Reshaping a minibinder against a bacterial acetyltransferase

The starting design is a 71-residue helical minibinder that meets its target, a bacterial acetyltransferase, in two places. Its first helix lies against a target helix, while the end of its third helix and the loop after it run alongside a target strand and loop. All structures and binding effects described here come from computation, and none is a laboratory measurement.

Target sequence: MADIKQGDHKFYTGEDENNPETVITYNDVSDDQIEINHTGVPSEMGGQGLGTALVEAVVNYARDNGKKVSATCPFAAKVIEKHPEFQDVYKG

Starting binder: QLSRRELEIAWEAFIDMLANDNPEGPSPEIAARLPPGALDAVRAAYRKLNHGVSREEFIRFVEEVWRRAAQ

Structure prediction before any mutation:
Amino acid sequence: MADIKQGDHKFYTGEDENNPETVITYNDVSDDQIEINHTGVPSEMGGQGLGTALVEAVVNYARDNGKKVSATCPFAAKVIEKHPEFQDVYKG
Amino acid sequence: QLSRRELEIAWEAFIDMLANDNPEGPSPEIAARLPPGALDAVRAAYRKLNHGVSREEFIRFVEEVWRRAAQ
Repeated sequence: MADIKQGDHKFYTGEDENNPETVITYNDVSDDQIEINHTGVPSEMGGQGLGTALVEAVVNYARDNGKKVSATCPFAAKVIEKHPEFQDVYKG
Repeated sequence: QLSRRELEIAWEAFIDMLANDNPEGPSPEIAARLPPGALDAVRAAYRKLNHGVSREEFIRFVEEVWRRAAQ
């Protein structure tokens, strides 16, 4: 399975946080809310559930830290909408 | 040339395919709304474009595929 690591306002795979193979980024909206603004998965890595795993990593981080999640990234929004288990922290 | 509404449907189809990891096409509800021939362009986008691609870059890609198919 992919080895997803936490970086500065991101979760990613690969050796270099500044040049990741795959990545999901977020920004702080408030002390209690983050917003996913980008998900990067190259097409050749598609079909392996990596995008969903990146979204899950953010959702778990938010849950563990008492935060809510919103998404401007269309992919992340769609993934959360399709996964009821992510929706306990989702603000839409 | 695809209309703005047709491009919006194509974009919705692309995001649905990515979210479901489905290279063959979007859900039946979205597929029913796609203009004839657009599915091939959306499938090409699924194979070639990063999941984080902007809507603008997606549109440019699909219009290019569509234009080449018209030749």

The binder's Trp11, Ile15, Asp16, Leu18, Ala19 and Asn20 cover the target's Pro74, Phe75, Lys78 and Lys82, with Asp21 reaching target Gly47. Binder residues 47, 48 and 50 to 52 form hydrogen bonds along the target stretch from Thr39 to Ser43. Each round makes one edit to the best design so far and is judged against it.

1. Binder Asn50 rests against target Gly40 and Val41 and hydrogen-bonds to the Val41 backbone. Does p.Asn50Ser weaken the interaction? No, the predicted interaction is essentially unaffected, and the starting design stays. Serine gives up the packing but keeps the hydrogen bond, which may be what matters most here. Elsewhere, binder His51 reaches target Phe75, while binder Asp16 loses its salt bridge to target Lys78.

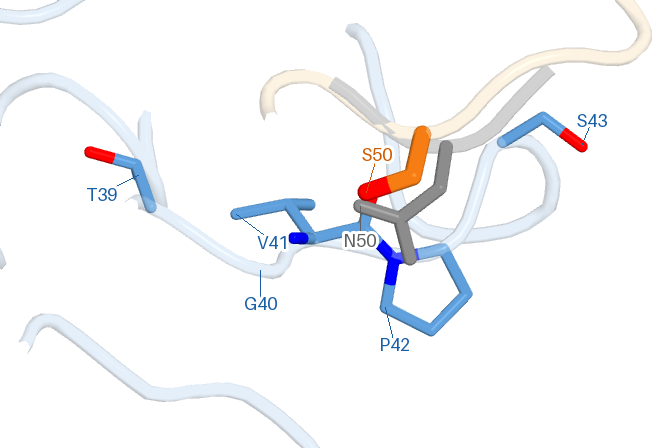
A close-up of p.Asn50Ser, with the old side chain in gray, the new one in orange and target Thr39 to Ser43 in blue. Each close-up shows one of several predicted models, with close polar atoms joined by dashes; some don't hold up in repeat predictions, and the text doesn't count them.

2. Binder Leu49, in the loop after the third helix, only grazes target Ser43. Does p.Leu49Thr compromise recognition of the target? Yes, predicted recognition is compromised, and leucine stays. The variant cannot be placed reliably on the target. So faint a contact hardly explains this, and leucine may instead support the binder's own shape.

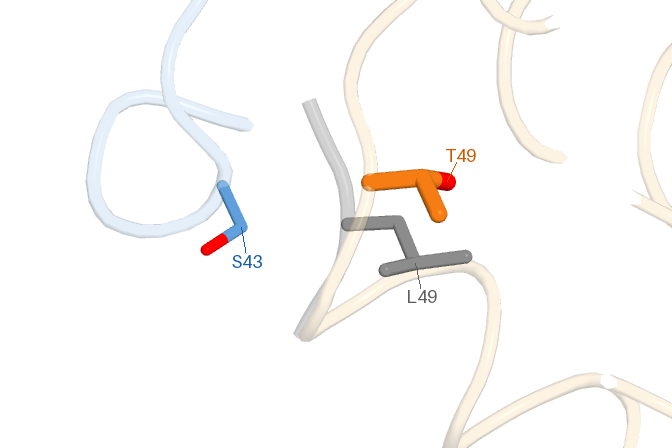
The p.Leu49Thr edit beside target Ser43.

3. Binder Arg47, on the third helix, hydrogen-bonds through its backbone to target Ser43. Is p.Arg47Lys harmful or helpful? Helpful, according to the prediction, and this becomes the best design so far. Lysine keeps both the positive charge and the backbone bond. Binder His51 gains a hydrogen bond to the target's Val41 backbone and a contact with Phe75, so the benefit may come indirectly, from a better-seated loop.

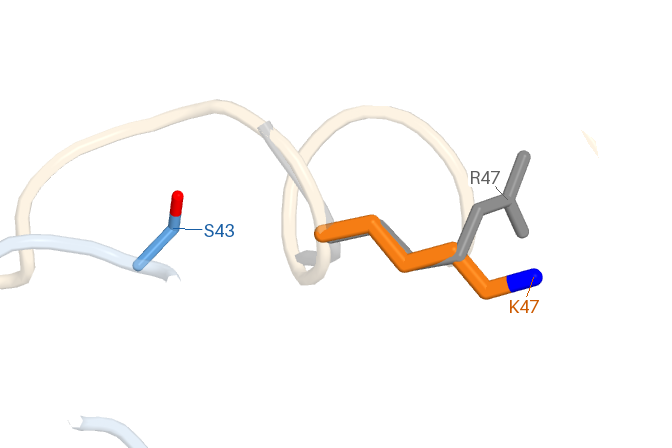
The p.Arg47Lys edit beside target Ser43.

4. With Lys47 in place, binder Asn50 still touches target Gly40 and Val41 and bonds to the latter's backbone. How does p.Asn50Ser rate as a modification now? Harmful to predicted binding, most likely, so it is dropped. This time serine loses the hydrogen bond and merely skims target Thr39 to Val41, while binder Asn20 slips off target Lys82. The missing bond could explain the difference from round 1.

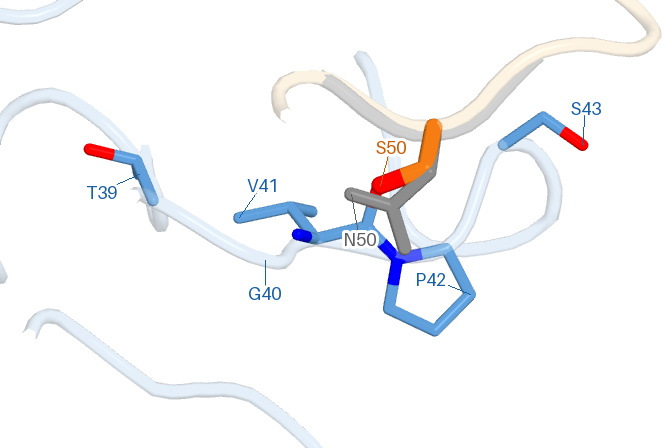
The p.Asn50Ser edit in the Lys47 design, with target Thr39 to Ser43.

5. Binder Leu18, on the first helix, leans on the ring of target Phe75. What is the binding outcome of p.Leu18Val? Predicted binding is impaired, and leucine is retained. Valine still reaches Phe75, but binder His51 shifts toward target Ser43, losing its packing against Val41 and Phe75 and a hydrogen bond to the Val41 backbone. In this setting, the shorter side chain seems to unsettle the nearby loop.

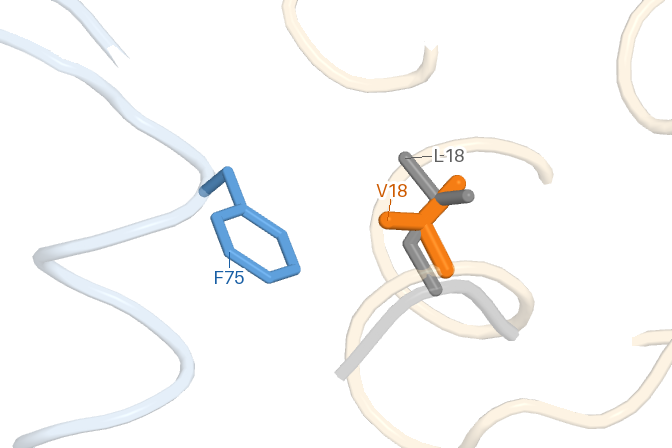
The p.Leu18Val edit against target Phe75.

6. Binder Leu49 has just its glancing contact with target Ser43. Does p.Leu49Phe weaken the interaction? Yes, it greatly weakens the predicted interaction and is discarded. No dependable bound arrangement emerges. Phenylalanine is hydrophobic like leucine, so greasiness alone appears insufficient, and the position may need leucine's particular shape.

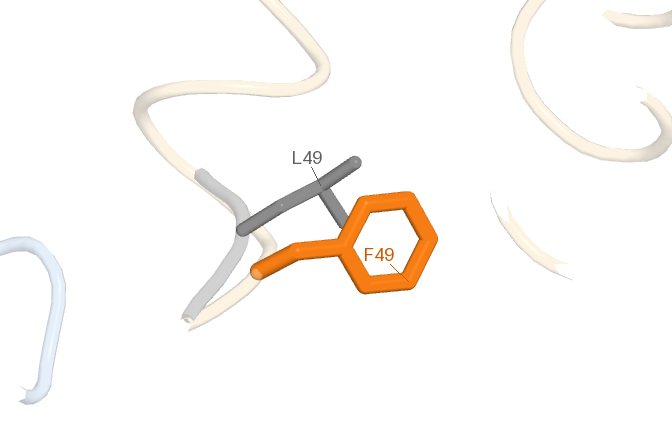
The p.Leu49Phe edit, with no target residue close enough to draw.

7. Binder Asn50 sits against target Gly40 and Val41, its amide bonded to the Val41 backbone. Does p.Asn50Met compromise recognition? Yes, recognition suffers in the model, and asparagine stays. Methionine touches Gly40 but loses hold of Val41. Exposed backbone suits a polar partner, and this largely nonpolar side chain probably cannot stand in for the amide.

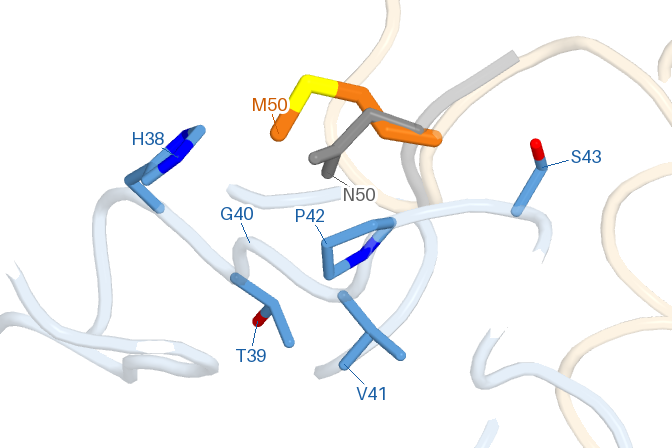
The p.Asn50Met edit alongside target His38 to Ser43.

8. Binder Ala19, on the first helix, nestles against target Lys78 and Lys82. Is p.Ala19Lys harmful or helpful? Very harmful, the prediction suggests, and it is not carried forward. The model no longer settles on a trustworthy pose. A long, positively charged side chain would likely be both crowded and repelled between those lysines.

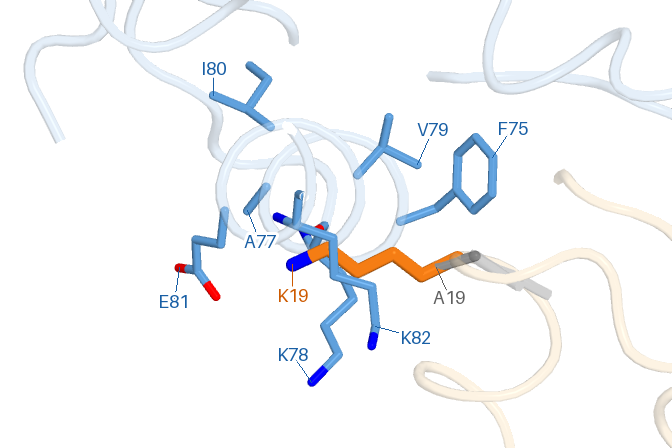
The p.Ala19Lys variant laid onto the earlier design's pose, with target residues including Phe75, Lys78, Val79 and Lys82.

9. Binder Asn20, at the end of the first helix, lies against target Lys82. How does p.Asn20Gly rate? Most likely beneficial to predicted binding, and it joins Lys47 in the best design so far. Glycine hardly reaches Lys82, but binder Ala19 now touches target Val79. Removing the side chain may let the helix end settle closer, although binder Asp21 gives up its hydrogen bond to the target's Gly47 backbone.

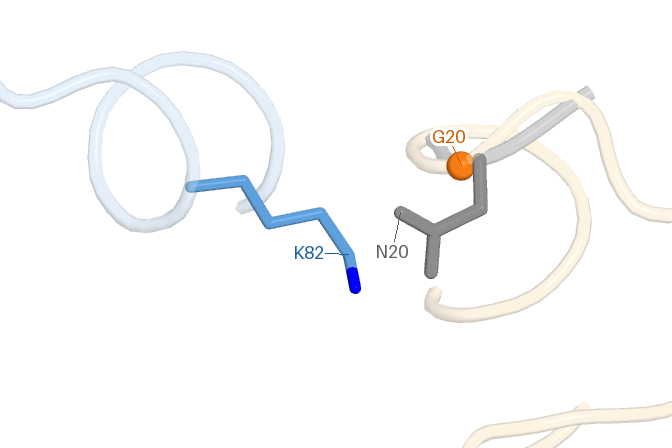
The p.Asn20Gly edit beside target Lys82.

10. In the design carrying Gly20 and Lys47, binder Leu18 still contacts target Phe75. What does p.Leu18Val do to binding here? Predicted binding is greatly improved, making this the best design so far. Valine keeps the contact, and binder Trp11, Phe14 and Ile15 now close around Phe75 too. Trp11 leaves target Pro74, and at target Val41 the binder loses Asn50's packing and a His51 hydrogen bond. Only Gly20 distinguishes this background from that of round 5, so it probably lets the helix exploit the room valine frees.

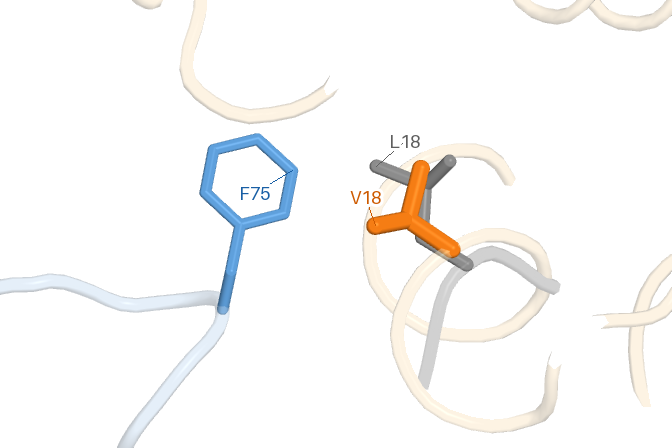
The p.Leu18Val edit in the Gly20 design, against target Phe75.

11. Binder Asn50 now holds the target through its hydrogen bond to the Val41 backbone. Does p.Asn50Gly weaken the interaction? Yes, the modelled interaction is much weaker, and asparagine remains. Glycine cannot supply that side-chain bond, and the surrounding contacts shift. Binder His51 and Gly52 engage target Thr39, and His51 trades Ser43 for Phe75, but binder Tyr46 and Lys47 lose their hydrogen bonds to target Gly47 and Ser43. Asparagine seems to keep this whole segment in register.

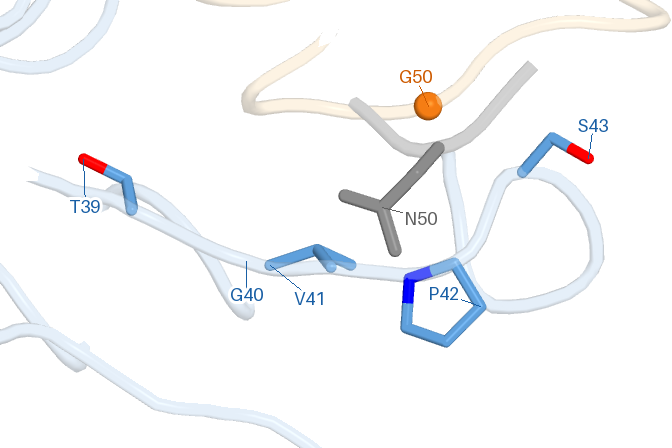
The p.Asn50Gly edit alongside target Thr39 to Ser43.

12. Binder Leu49 still only brushes target Ser43 in the design with Val18, Gly20 and Lys47. Does p.Leu49Thr compromise recognition in this setting? Yes, severely in the prediction, and it is set aside. As in round 2, the binder's placement becomes uncertain. A smaller, more polar side chain may give the loop too little support.

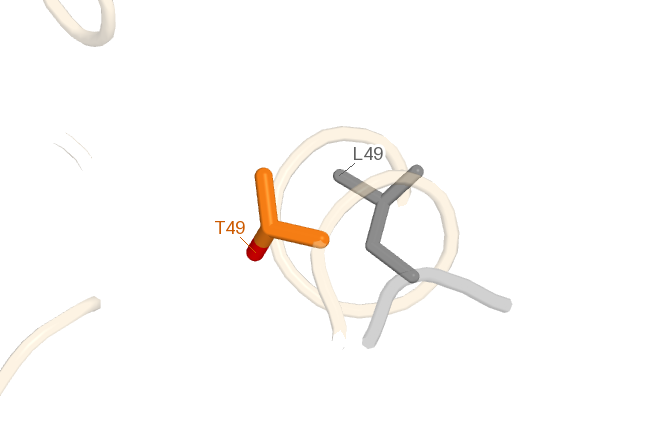
The p.Leu49Thr edit, with no target residue near enough to show.

13. Binder Leu49 lies at the fringe of the interface, near target Ser43. Is p.Leu49Arg harmful or helpful? Strongly harmful to computed binding, apparently, so leucine stays. Again there is no convincing pose. Polar, aromatic and charged replacements have all fared poorly, which suggests a structural role that contacts with the target do not reveal.

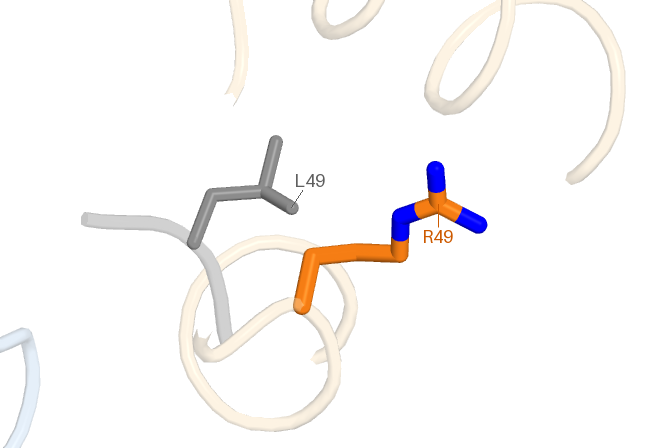
The p.Leu49Arg variant laid onto the earlier design's pose, with no target residue close enough to draw.

14. Binder Asp16, on the first helix, forms a salt bridge with target Lys82. How does p.Asp16Lys rate? Most likely very harmful to predicted binding, and aspartate is kept. The complex cannot be modelled with confidence. Reversing the charge plausibly turns attraction into repulsion from target Lys78 and Lys82, echoing round 8.

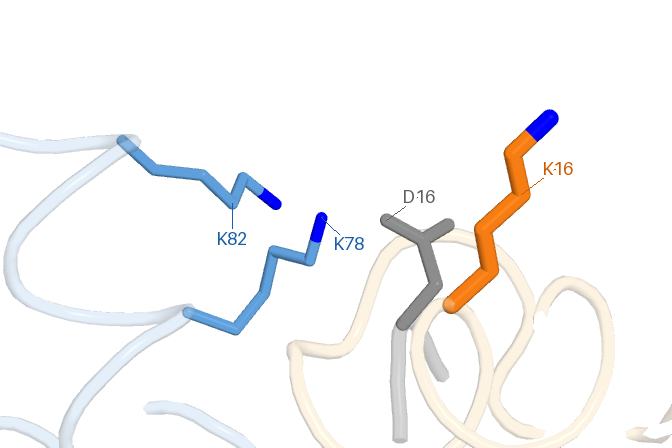
The p.Asp16Lys edit near target Lys78 and Lys82.

15. Binder Asp21, just past the first helix, rests against target Gly47. What is the binding outcome of p.Asp21Ser? Predicted binding is badly impaired, and the edit is left behind. The variant finds no reliable position on the target. The old contact alone does not explain so large a loss, though aspartate's charge or its shaping of the binder's loop may matter.

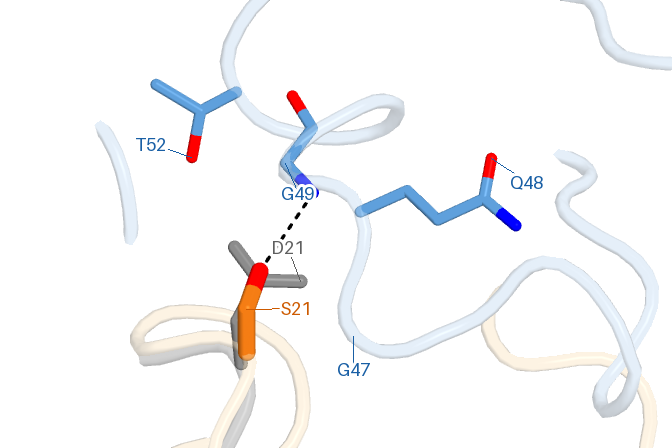
The p.Asp21Ser edit near target Gly47, Gln48, Gly49 and Thr52.

16. Binder Phe14 belongs to the hydrophobic cluster around target Phe75. Does p.Phe14Tyr weaken the interaction? Yes, it weakens the predicted interaction, and phenylalanine stays. Tyrosine still meets Phe75, so the contacts offer no clear explanation. Its added hydroxyl may be awkward to accommodate in nonpolar surroundings.

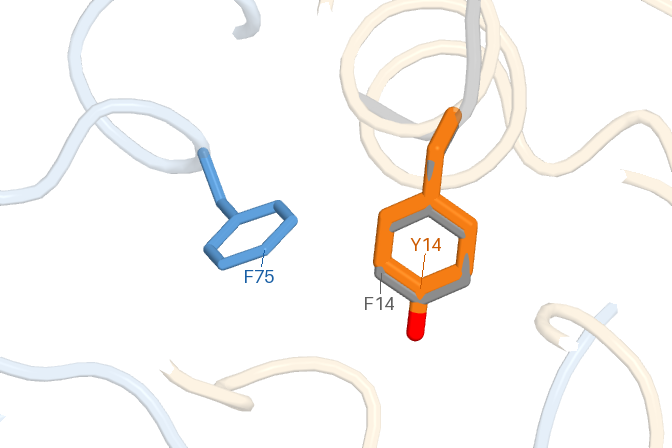
The p.Phe14Tyr edit against target Phe75.

17. Binder Gly52, in the loop, passes lightly by target His38, Thr39 and Phe75. Does p.Gly52Asp compromise recognition? Yes, predicted recognition is heavily compromised, and glycine is retained. Aspartate presses against His38, while binder Asn50 abandons its bond to the target's Val41 backbone, moving to touch Pro42 and bond with the Ser43 backbone. A side chain here appears to push the loop out of register.

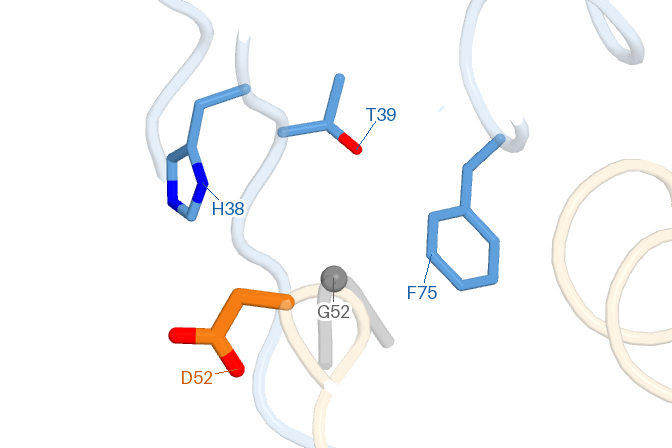
The p.Gly52Asp edit among target His38, Thr39 and Phe75.

The best design overall comes from round 10 and carries p.Leu18Val, p.Asn20Gly and p.Arg47Lys. Its predicted binding is far better than that of the starting design, and its interface is modelled with confidence.

Final binder: QLSRRELEIAWEAFIDMVAGDNPEGPSPEIAARLPPGALDAVRAAYKKLNHGVSREEFIRFVEEVWRRAAQ

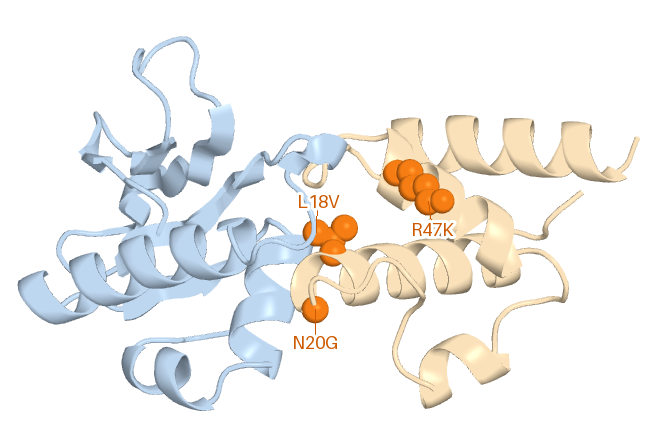
The whole final complex, with the target in pale blue, the binder in pale orange and the side chains that differ from the start as orange spheres.

So what does this target want? The predictions favor a hydrophobic cradle for target Phe75, built from binder Trp11, Phe14, Ile15 and Val18, with valine preferred only once Gly20 is present. Facing target Lys78, Val79 and Lys82, they favor a small Ala19, with an acidic Asp16 to pair with Lys82.

Along the target's strand and loops, they favor well-placed hydrogen bonds: binder Asn50 and His51 to the Val41 backbone, Tyr46 to the Gly47 backbone, and the backbone of Lys47 to Ser43. Binder Asp21, Leu49 and Gly52 are worth keeping despite their modest contacts. The predictions argue against positive charge at binder positions 16 and 19, a hydroxyl on the ring at 14, an aspartate at 52, and any replacement at 50 that gives up the bond to target Val41.